# Reading an antibody interface on rubredoxin

Our target was a rubredoxin from Pseudomonadota, a member of a family of small proteins that hold iron with cysteine side chains. The site combined short strands with several loops, offering an exposed tryptophan, some nonpolar surface and scattered charges.

The target sequence: MFEGSYLGNDARLDPAARLECGICWWVYDPAEGDALAQVPAGTPFAALPAHWCCPNCEAPRHKFMVIADD

The starting antibody Fv: VH: QVQLVQSGAEVKKPGASVKVSCKASGYTFTSGLMHWVRQAPGQGLEWVGWINTNTGETFYAQKFRGRVTMTRDTSISTAYMELSRLRSDDTAVYYCARVYFDHDTGAAYLDPWGRGTLVTVSS VL: QAVLTQPPSVSGAPGQRVTISCTGSSSKVVNINWVHWYQQLPGTAPKLLIYEATNRHSGVPDRFSGSKSGTSASLAITGLQAEDEADYYCQSRGRPDIGVVFGGGTQLTVL

This is the structural model for those sequences.
Amino acid sequence: MFEGSYLGNDARLDPAARLECGICWWVYDPAEGDALAQVPAGTPFAALPAHWCCPNCEAPRHKFMVIADD
Amino acid sequence: QVQLVQSGAEVKKPGASVKVSCKASGYTFTSGLMHWVRQAPGQGLEWVGWINTNTGETFYAQKFRGRVTMTRDTSISTAYMELSRLRSDDTAVYYCARVYFDHDTGAAYLDPWGRGTLVTVSS
Amino acid sequence: QAVLTQPPSVSGAPGQRVTISCTGSSSKVVNINWVHWYQQLPGTAPKLLIYEATNRHSGVPDRFSGSKSGTSASLAITGLQAEDEADYYCQSRGRPDIGVVFGGGTQLTVL
């Protein structure tokens, strides 16, 4: 299993976890949110709408991967 | 039909720069990413980077950072890759390839590819 | 060093089955779950065969199939034909400093 994979399990995500798009490497950072999608700063990845997608390449949520600290 | 038409072969001396073009047709040019991939003679495929043709944002493989610049001109649906400070080991066929994105599955893959542009670096 | 390892060559007689492996150097570096397979005929650009390890691209004959297990993916070609003689590359994604990763390629010879 690929380390850092999200695997669609929202319940195990740290609310402050950053995730990167598996297609283009764009990073979702909860501290920044996604202003163009009207997602305020402070929004955890698990709280994103189901239809939210990567602002760079339009990849769906399930294509994102957790960024490991180590 | 979706097509990527690349500029013609180039011969360069070490230390020079080259700029390869890739003109798209048959789809909305600004709808996604354009990748550049090279292949040295008799060798495998090596990823150079991508450009978001809508925003102009780029993402380069670490090996090429500082030497590669990707740009695009949306008015003529053309992407460009410029490689500077050329060395003999930069001799390769340089391909552009569109990221096709399947909205139903979320899959993204390189389709189609241009036919390639041979860049030869020799003294 | 992130590497997708493929055998340099494979061969088979017409009608036979061949497989080409694609093994990631580490699950921490290369995401084998999103492996794609490309065919490159001599003198041409690569053409997509299989996406996301198991899905055939439109127009690809069903004698081409893909599978994955652990850090490995495999391309299988059954009913081998002369026109299958080509180079085959697997491709996945790596960490941001690596980007897109291709295997070293496998030269298929049809005997």

Every structure, and the direction of every change in binding, came from computation, and none was checked by measurement. I'll mark the antibody's heavy and light chains H: and L:, and leave target residues without a prefix. Numbering is sequential along each chain and follows no antibody scheme. Each variant was compared with its parent, the best design up to that point.

## The light chain around Trp25 and Gly22

We began with L:G94I, in the third light-chain loop, and the variant was predicted to bind far less strongly than the parent. L:Gly94 had hydrogen-bonded through its backbone to Trp25. The variant gave no reliable pose, so I can only infer that the loop needed glycine's small size or backbone freedom. Glycine stayed.

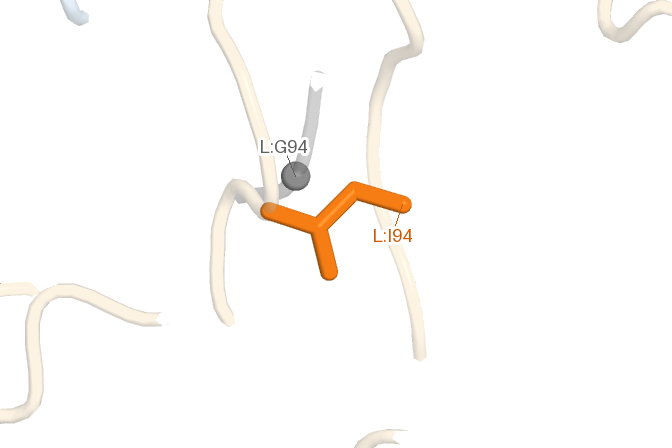
The L:G94I variant is laid onto the parent's pose, with the old residue gray and the new one orange; target residues, blue in other close-ups, are too distant to appear. The close-ups each come from a single predicted structure, whose polar contacts are dashed; the text counts only contacts that most of the models share.

When L:P96G was introduced two residues along, predicted binding was essentially unchanged. Proline had rested against Trp25, whereas glycine only grazed it and Glu20. Elsewhere, H:Gly106 gained a backbone hydrogen bond to Lys63 and L:Asn31 reached Met65, perhaps offsetting the lost packing. The parent kept its proline.

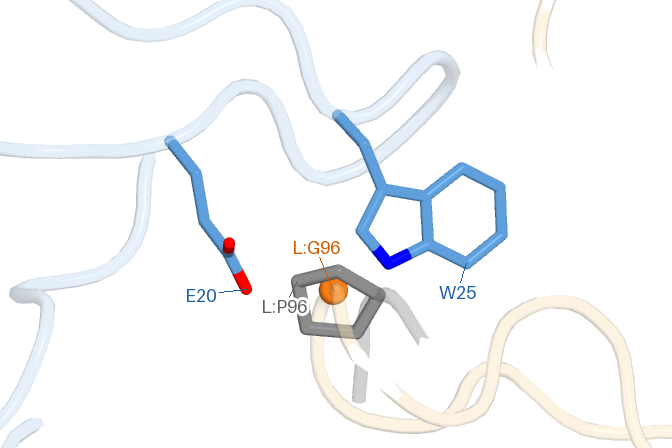
The L:P96G swap is shown with target Glu20 and Trp25.

L:W34Y, in the framework, left the antibody a weaker binder in the prediction. Tryptophan had covered Gly22, Lys63 and Met65. Tyrosine's smaller ring may have been unable to span that patch, though there was no dependable structure to check. The swap was dropped.

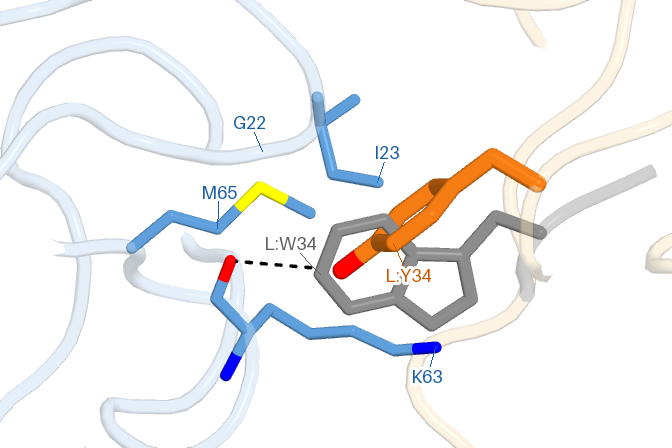
The L:W34Y swap is shown with target Gly22, Ile23, Lys63 and Met65.

## The heavy chain along Asn56 to Pro60

Next came H:H103Y, in the third heavy-chain loop, and this variant was computed to bind less strongly than the parent. Histidine had lain against Glu58, and its compact, polar ring plausibly suited that acidic neighbour better. The tyrosine variant could not be placed with confidence, and histidine remained.

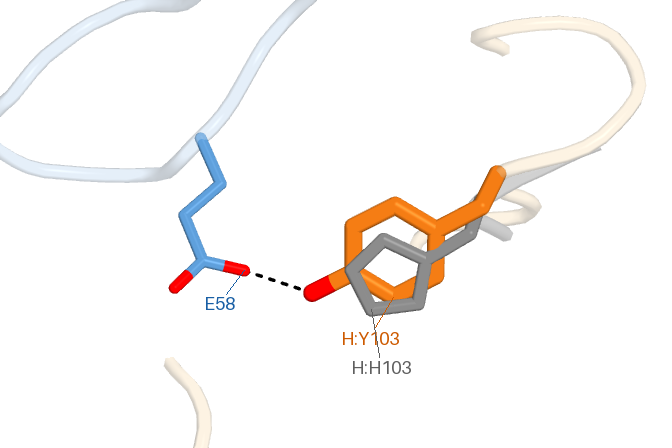
The H:H103Y swap is shown beside target Glu58.

With H:F101Y in the same loop, modelled binding was weakened. Phenylalanine had stretched across Glu58, Ala59 and Pro60. Tyrosine adds only a hydroxyl, but that group needs room and a hydrogen-bonding partner, and it may have lacked either. No trustworthy pose emerged, and the parent stood.

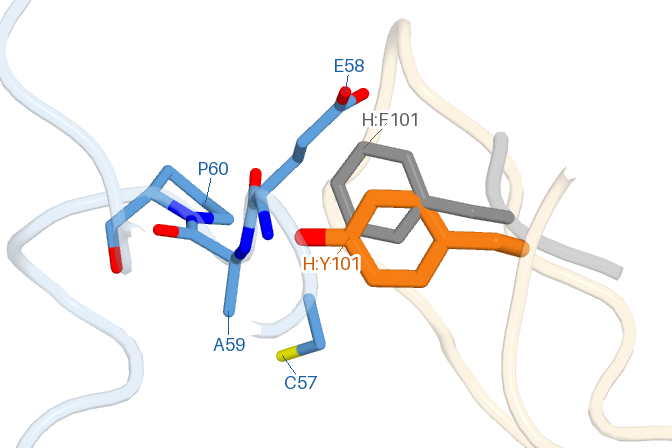
The H:F101Y swap is shown with target Cys57, Glu58, Ala59 and Pro60.

Together, H:W50Y and L:G94F made for a far weaker predicted binder. H:Trp50, in the second heavy-chain loop, had pressed against Cys24 and Asn56, while L:Gly94 had bonded to Trp25. With two swaps and no reliable structure, we couldn't divide the blame, although the result echoed the earlier bulky replacement of that glycine. Neither was kept.

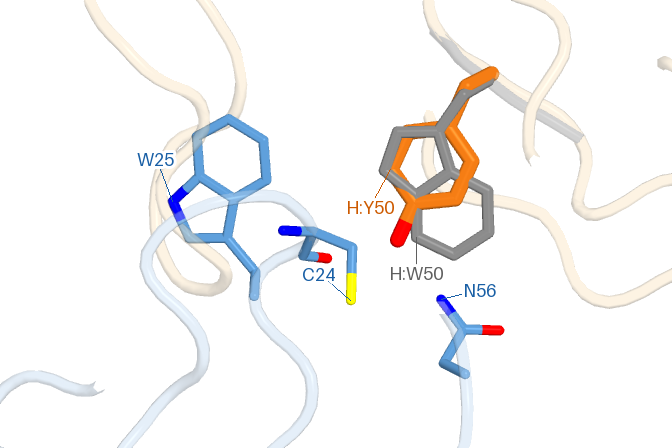
The H:W50Y swap is shown with target Cys24, Trp25 and Asn56, with the variant laid onto the parent's pose.

## From the amino terminus to Trp25

For L:N31F, in the first light-chain loop, the prediction was binding about as strong as the parent's. Asparagine had touched Phe2. Phenylalanine met Glu3 and Met65 instead, and L:Val30 gained a backbone-to-backbone hydrogen bond with Met1. Apparently one arrangement served as well as the other, and asparagine stayed.

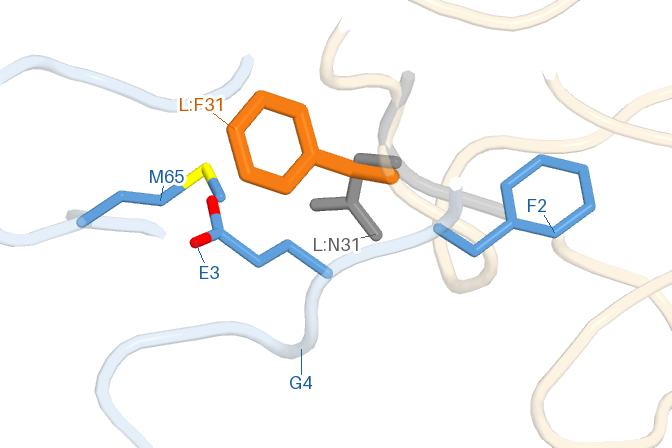
The L:N31F swap is shown with target Phe2, Glu3, Gly4 and Met65.

When L:R93Y went into the third light-chain loop, predicted binding improved. Now, arginine had looked busy: it formed a salt bridge with Glu20, hydrogen-bonded to the Gly22 backbone, and lay against Gly22, Trp25 and Met65. Tyrosine simply settled onto Ile23 and Trp25.

But look at the neighbours. L:Arg95 took over the Glu20 salt bridge, L:Trp34 reached Ile23, and H:Trp47 met Trp25. In exchange, H:Asn52 lost its bond to the Asn56 backbone, and H:Phe101 left Ala59 and Pro60. My reading is that an aromatic ring suited this nonpolar patch while another arginine supplied the charge. This variant became the parent.

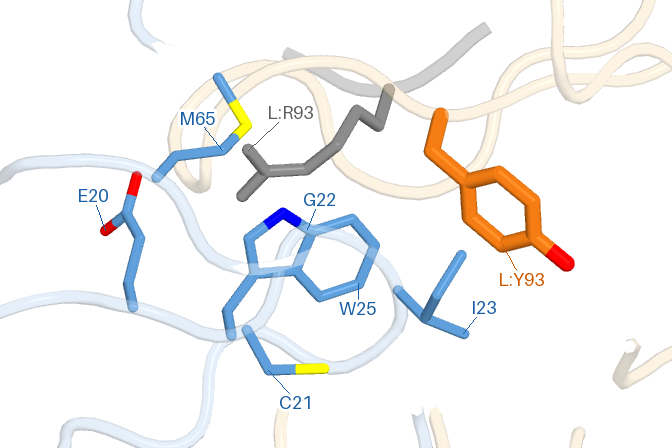
The L:R93Y swap is shown with target Glu20, Cys21, Gly22, Ile23, Trp25 and Met65.

L:N31I left that new parent an about equally good binder, by prediction. Isoleucine kept the Phe2 contact and added Met65. Meanwhile, L:Arg95 lost its Glu20 salt bridge, its Met65 contact and its hydrogen bond to the Val66 backbone. Gains and losses may have cancelled, and the swap was not carried forward.

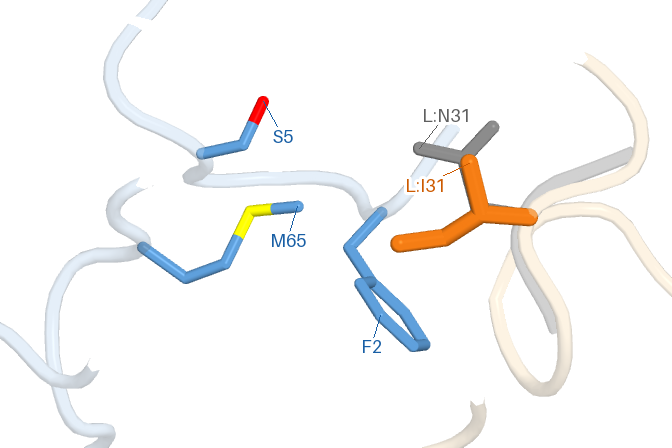
The L:N31I swap is shown with target Phe2, Ser5 and Met65.

The next variant paired H:F59Q, in the second heavy-chain loop, with L:K28W, in the first light-chain loop, and was predicted to bind less strongly than the parent. Glutamine still touched Trp25, though without phenylalanine's aromatic face. The new tryptophan found no lasting partner, where lysine had leaned on Glu3. L:Arg95 also lost the same contacts as in the previous variant, so that loss alone was an unlikely explanation. Either swap could have been responsible, and both were dropped.

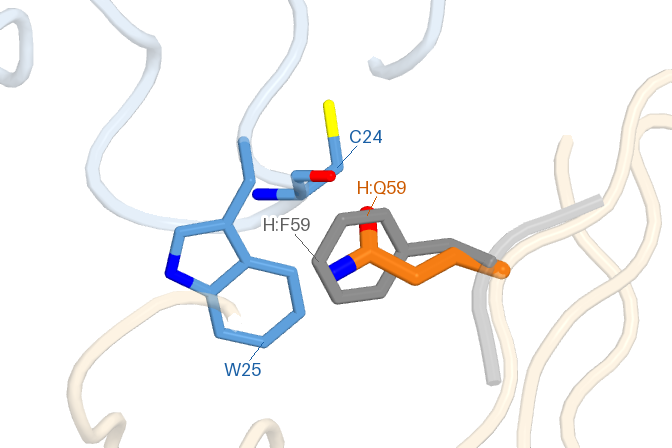
The H:F59Q swap is shown with target Cys24 and Trp25.

## Around Cys57 and Ile23

When H:L33T was introduced into the first heavy-chain loop, computed binding was greatly weakened. Leucine had sat against Cys57, and the variant had no convincing pose. Threonine is shorter and more polar, so it probably could not provide the same nonpolar cover. Leucine was retained.

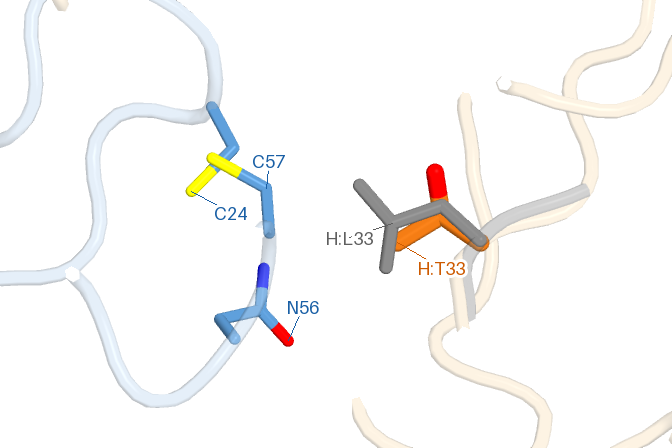
The H:L33T variant is laid onto the parent's pose, with target Cys24, Asn56 and Cys57.

H:F101T and H:A108S, both in the third heavy-chain loop, made the antibody a stronger predicted binder. In the parent, phenylalanine touched only Glu58; threonine hydrogen-bonded to the Cys57 backbone. Alanine had made no stable contact, and serine merely brushed Ile23 and Lys63. The hydrogen bond was a tempting explanation, since threonine holds its hydroxyl much closer to the main chain than the earlier tyrosine did. Still, neither swap was tested alone. Both went into the new parent.

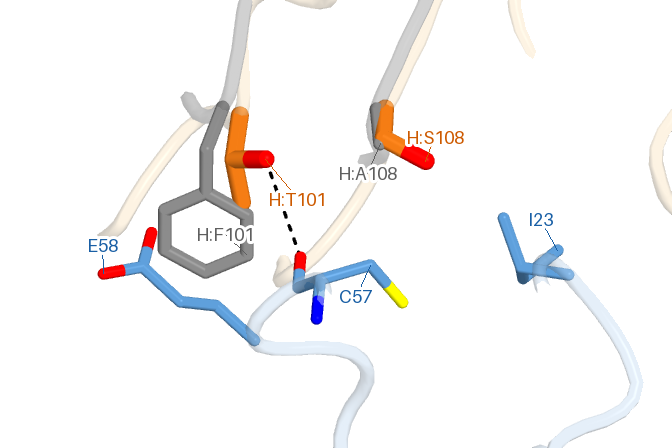
The H:F101T and H:A108S swaps are shown with target Ile23, Cys57 and Glu58.

Back on the light chain, the L:Y93H variant was modelled as binding less strongly than the parent. Histidine touched Ile23 and Trp25, just as tyrosine had, so the contact partners didn't explain the difference. A smaller, more polar ring may have covered them less well. Tyrosine stayed.

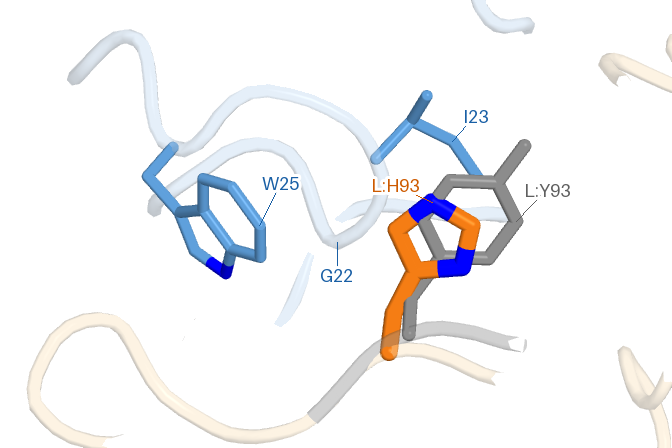
The L:Y93H swap is shown with target Gly22, Ile23 and Trp25.

With L:Y93V at the same position, predicted binding was also weakened. Valine still reached Ile23 and Trp25, but L:Val100 lost touch with Trp25. Taken with arginine and histidine, this suggested that the patch preferred a broad aromatic ring, and that being nonpolar was not enough. The parent was unchanged.

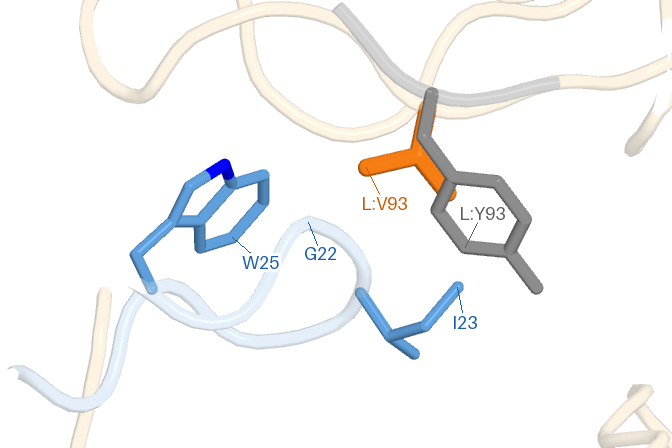
The L:Y93V swap is shown with target Gly22, Ile23 and Trp25.

H:V99L, in the third heavy-chain loop, left the antibody a stronger binder in the calculation. Valine had made no consistent contact with the target. Leucine, longer by a carbon, reached Ile23, and H:Leu33 gained a contact with Asn56. The extra length probably filled a gap beside the nonpolar patch, and the swap was kept.

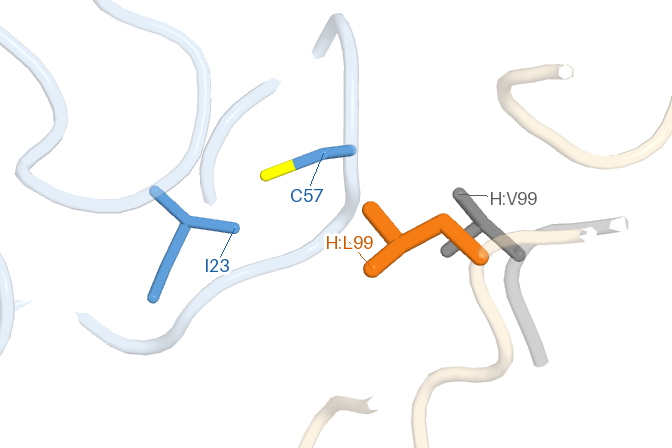
The H:V99L swap is shown with target Ile23 and Cys57.

## The whole interface

That variant was the best overall. It carried L:R93Y, H:F101T, H:A108S and H:V99L, had a confidently modelled interface, and was predicted to bind far better than the start.

Its sequence: VH: QVQLVQSGAEVKKPGASVKVSCKASGYTFTSGLMHWVRQAPGQGLEWVGWINTNTGETFYAQKFRGRVTMTRDTSISTAYMELSRLRSDDTAVYYCARLYTDHDTGASYLDPWGRGTLVTVSS VL: QAVLTQPPSVSGAPGQRVTISCTGSSSKVVNINWVHWYQQLPGTAPKLLIYEATNRHSGVPDRFSGSKSGTSASLAITGLQAEDEADYYCQSYGRPDIGVVFGGGTQLTVL

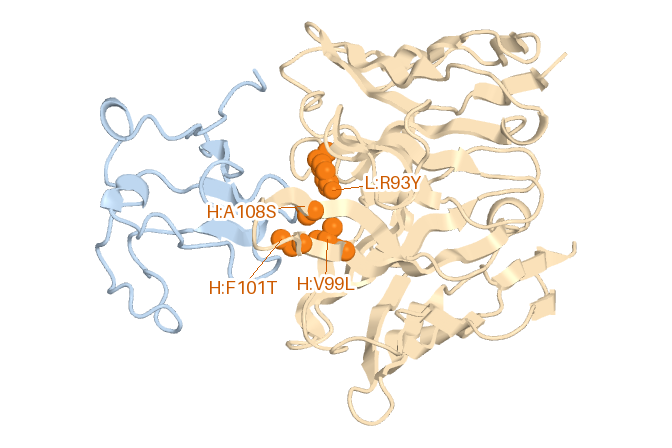
The final complex is shown with the target pale blue, the binder pale orange, and side chains that differ from the start as orange spheres.

So what did this target want? The predictions favored aromatic and aliphatic cover over Ile23 and Trp25. L:Tyr93 touched both, H:Leu99 and L:Trp34 reached Ile23, and H:Trp47, H:Phe59 and L:Val100 gathered around Trp25. Along Asn56 to Glu58, they favored the nonpolar H:Leu33, the compact H:His103 and, as a pair, the small polar H:Thr101 and H:Ser108, with H:Trp50 retained against Cys24 and Asn56. Charges were matched by L:Arg95 at Glu20 and L:Glu52 at Lys63, though neither was swapped directly.

L:Asn31 and L:Pro96 tolerated the replacements tried. Above all, the predictions argued against adding bulk at L:Gly94 or putting a short polar residue at H:Leu33. They also disfavored smaller side chains at L:Tyr93 and L:Trp34, tyrosine at heavy-chain positions 101 and 103, and the pairing of H:F59Q with L:K28W.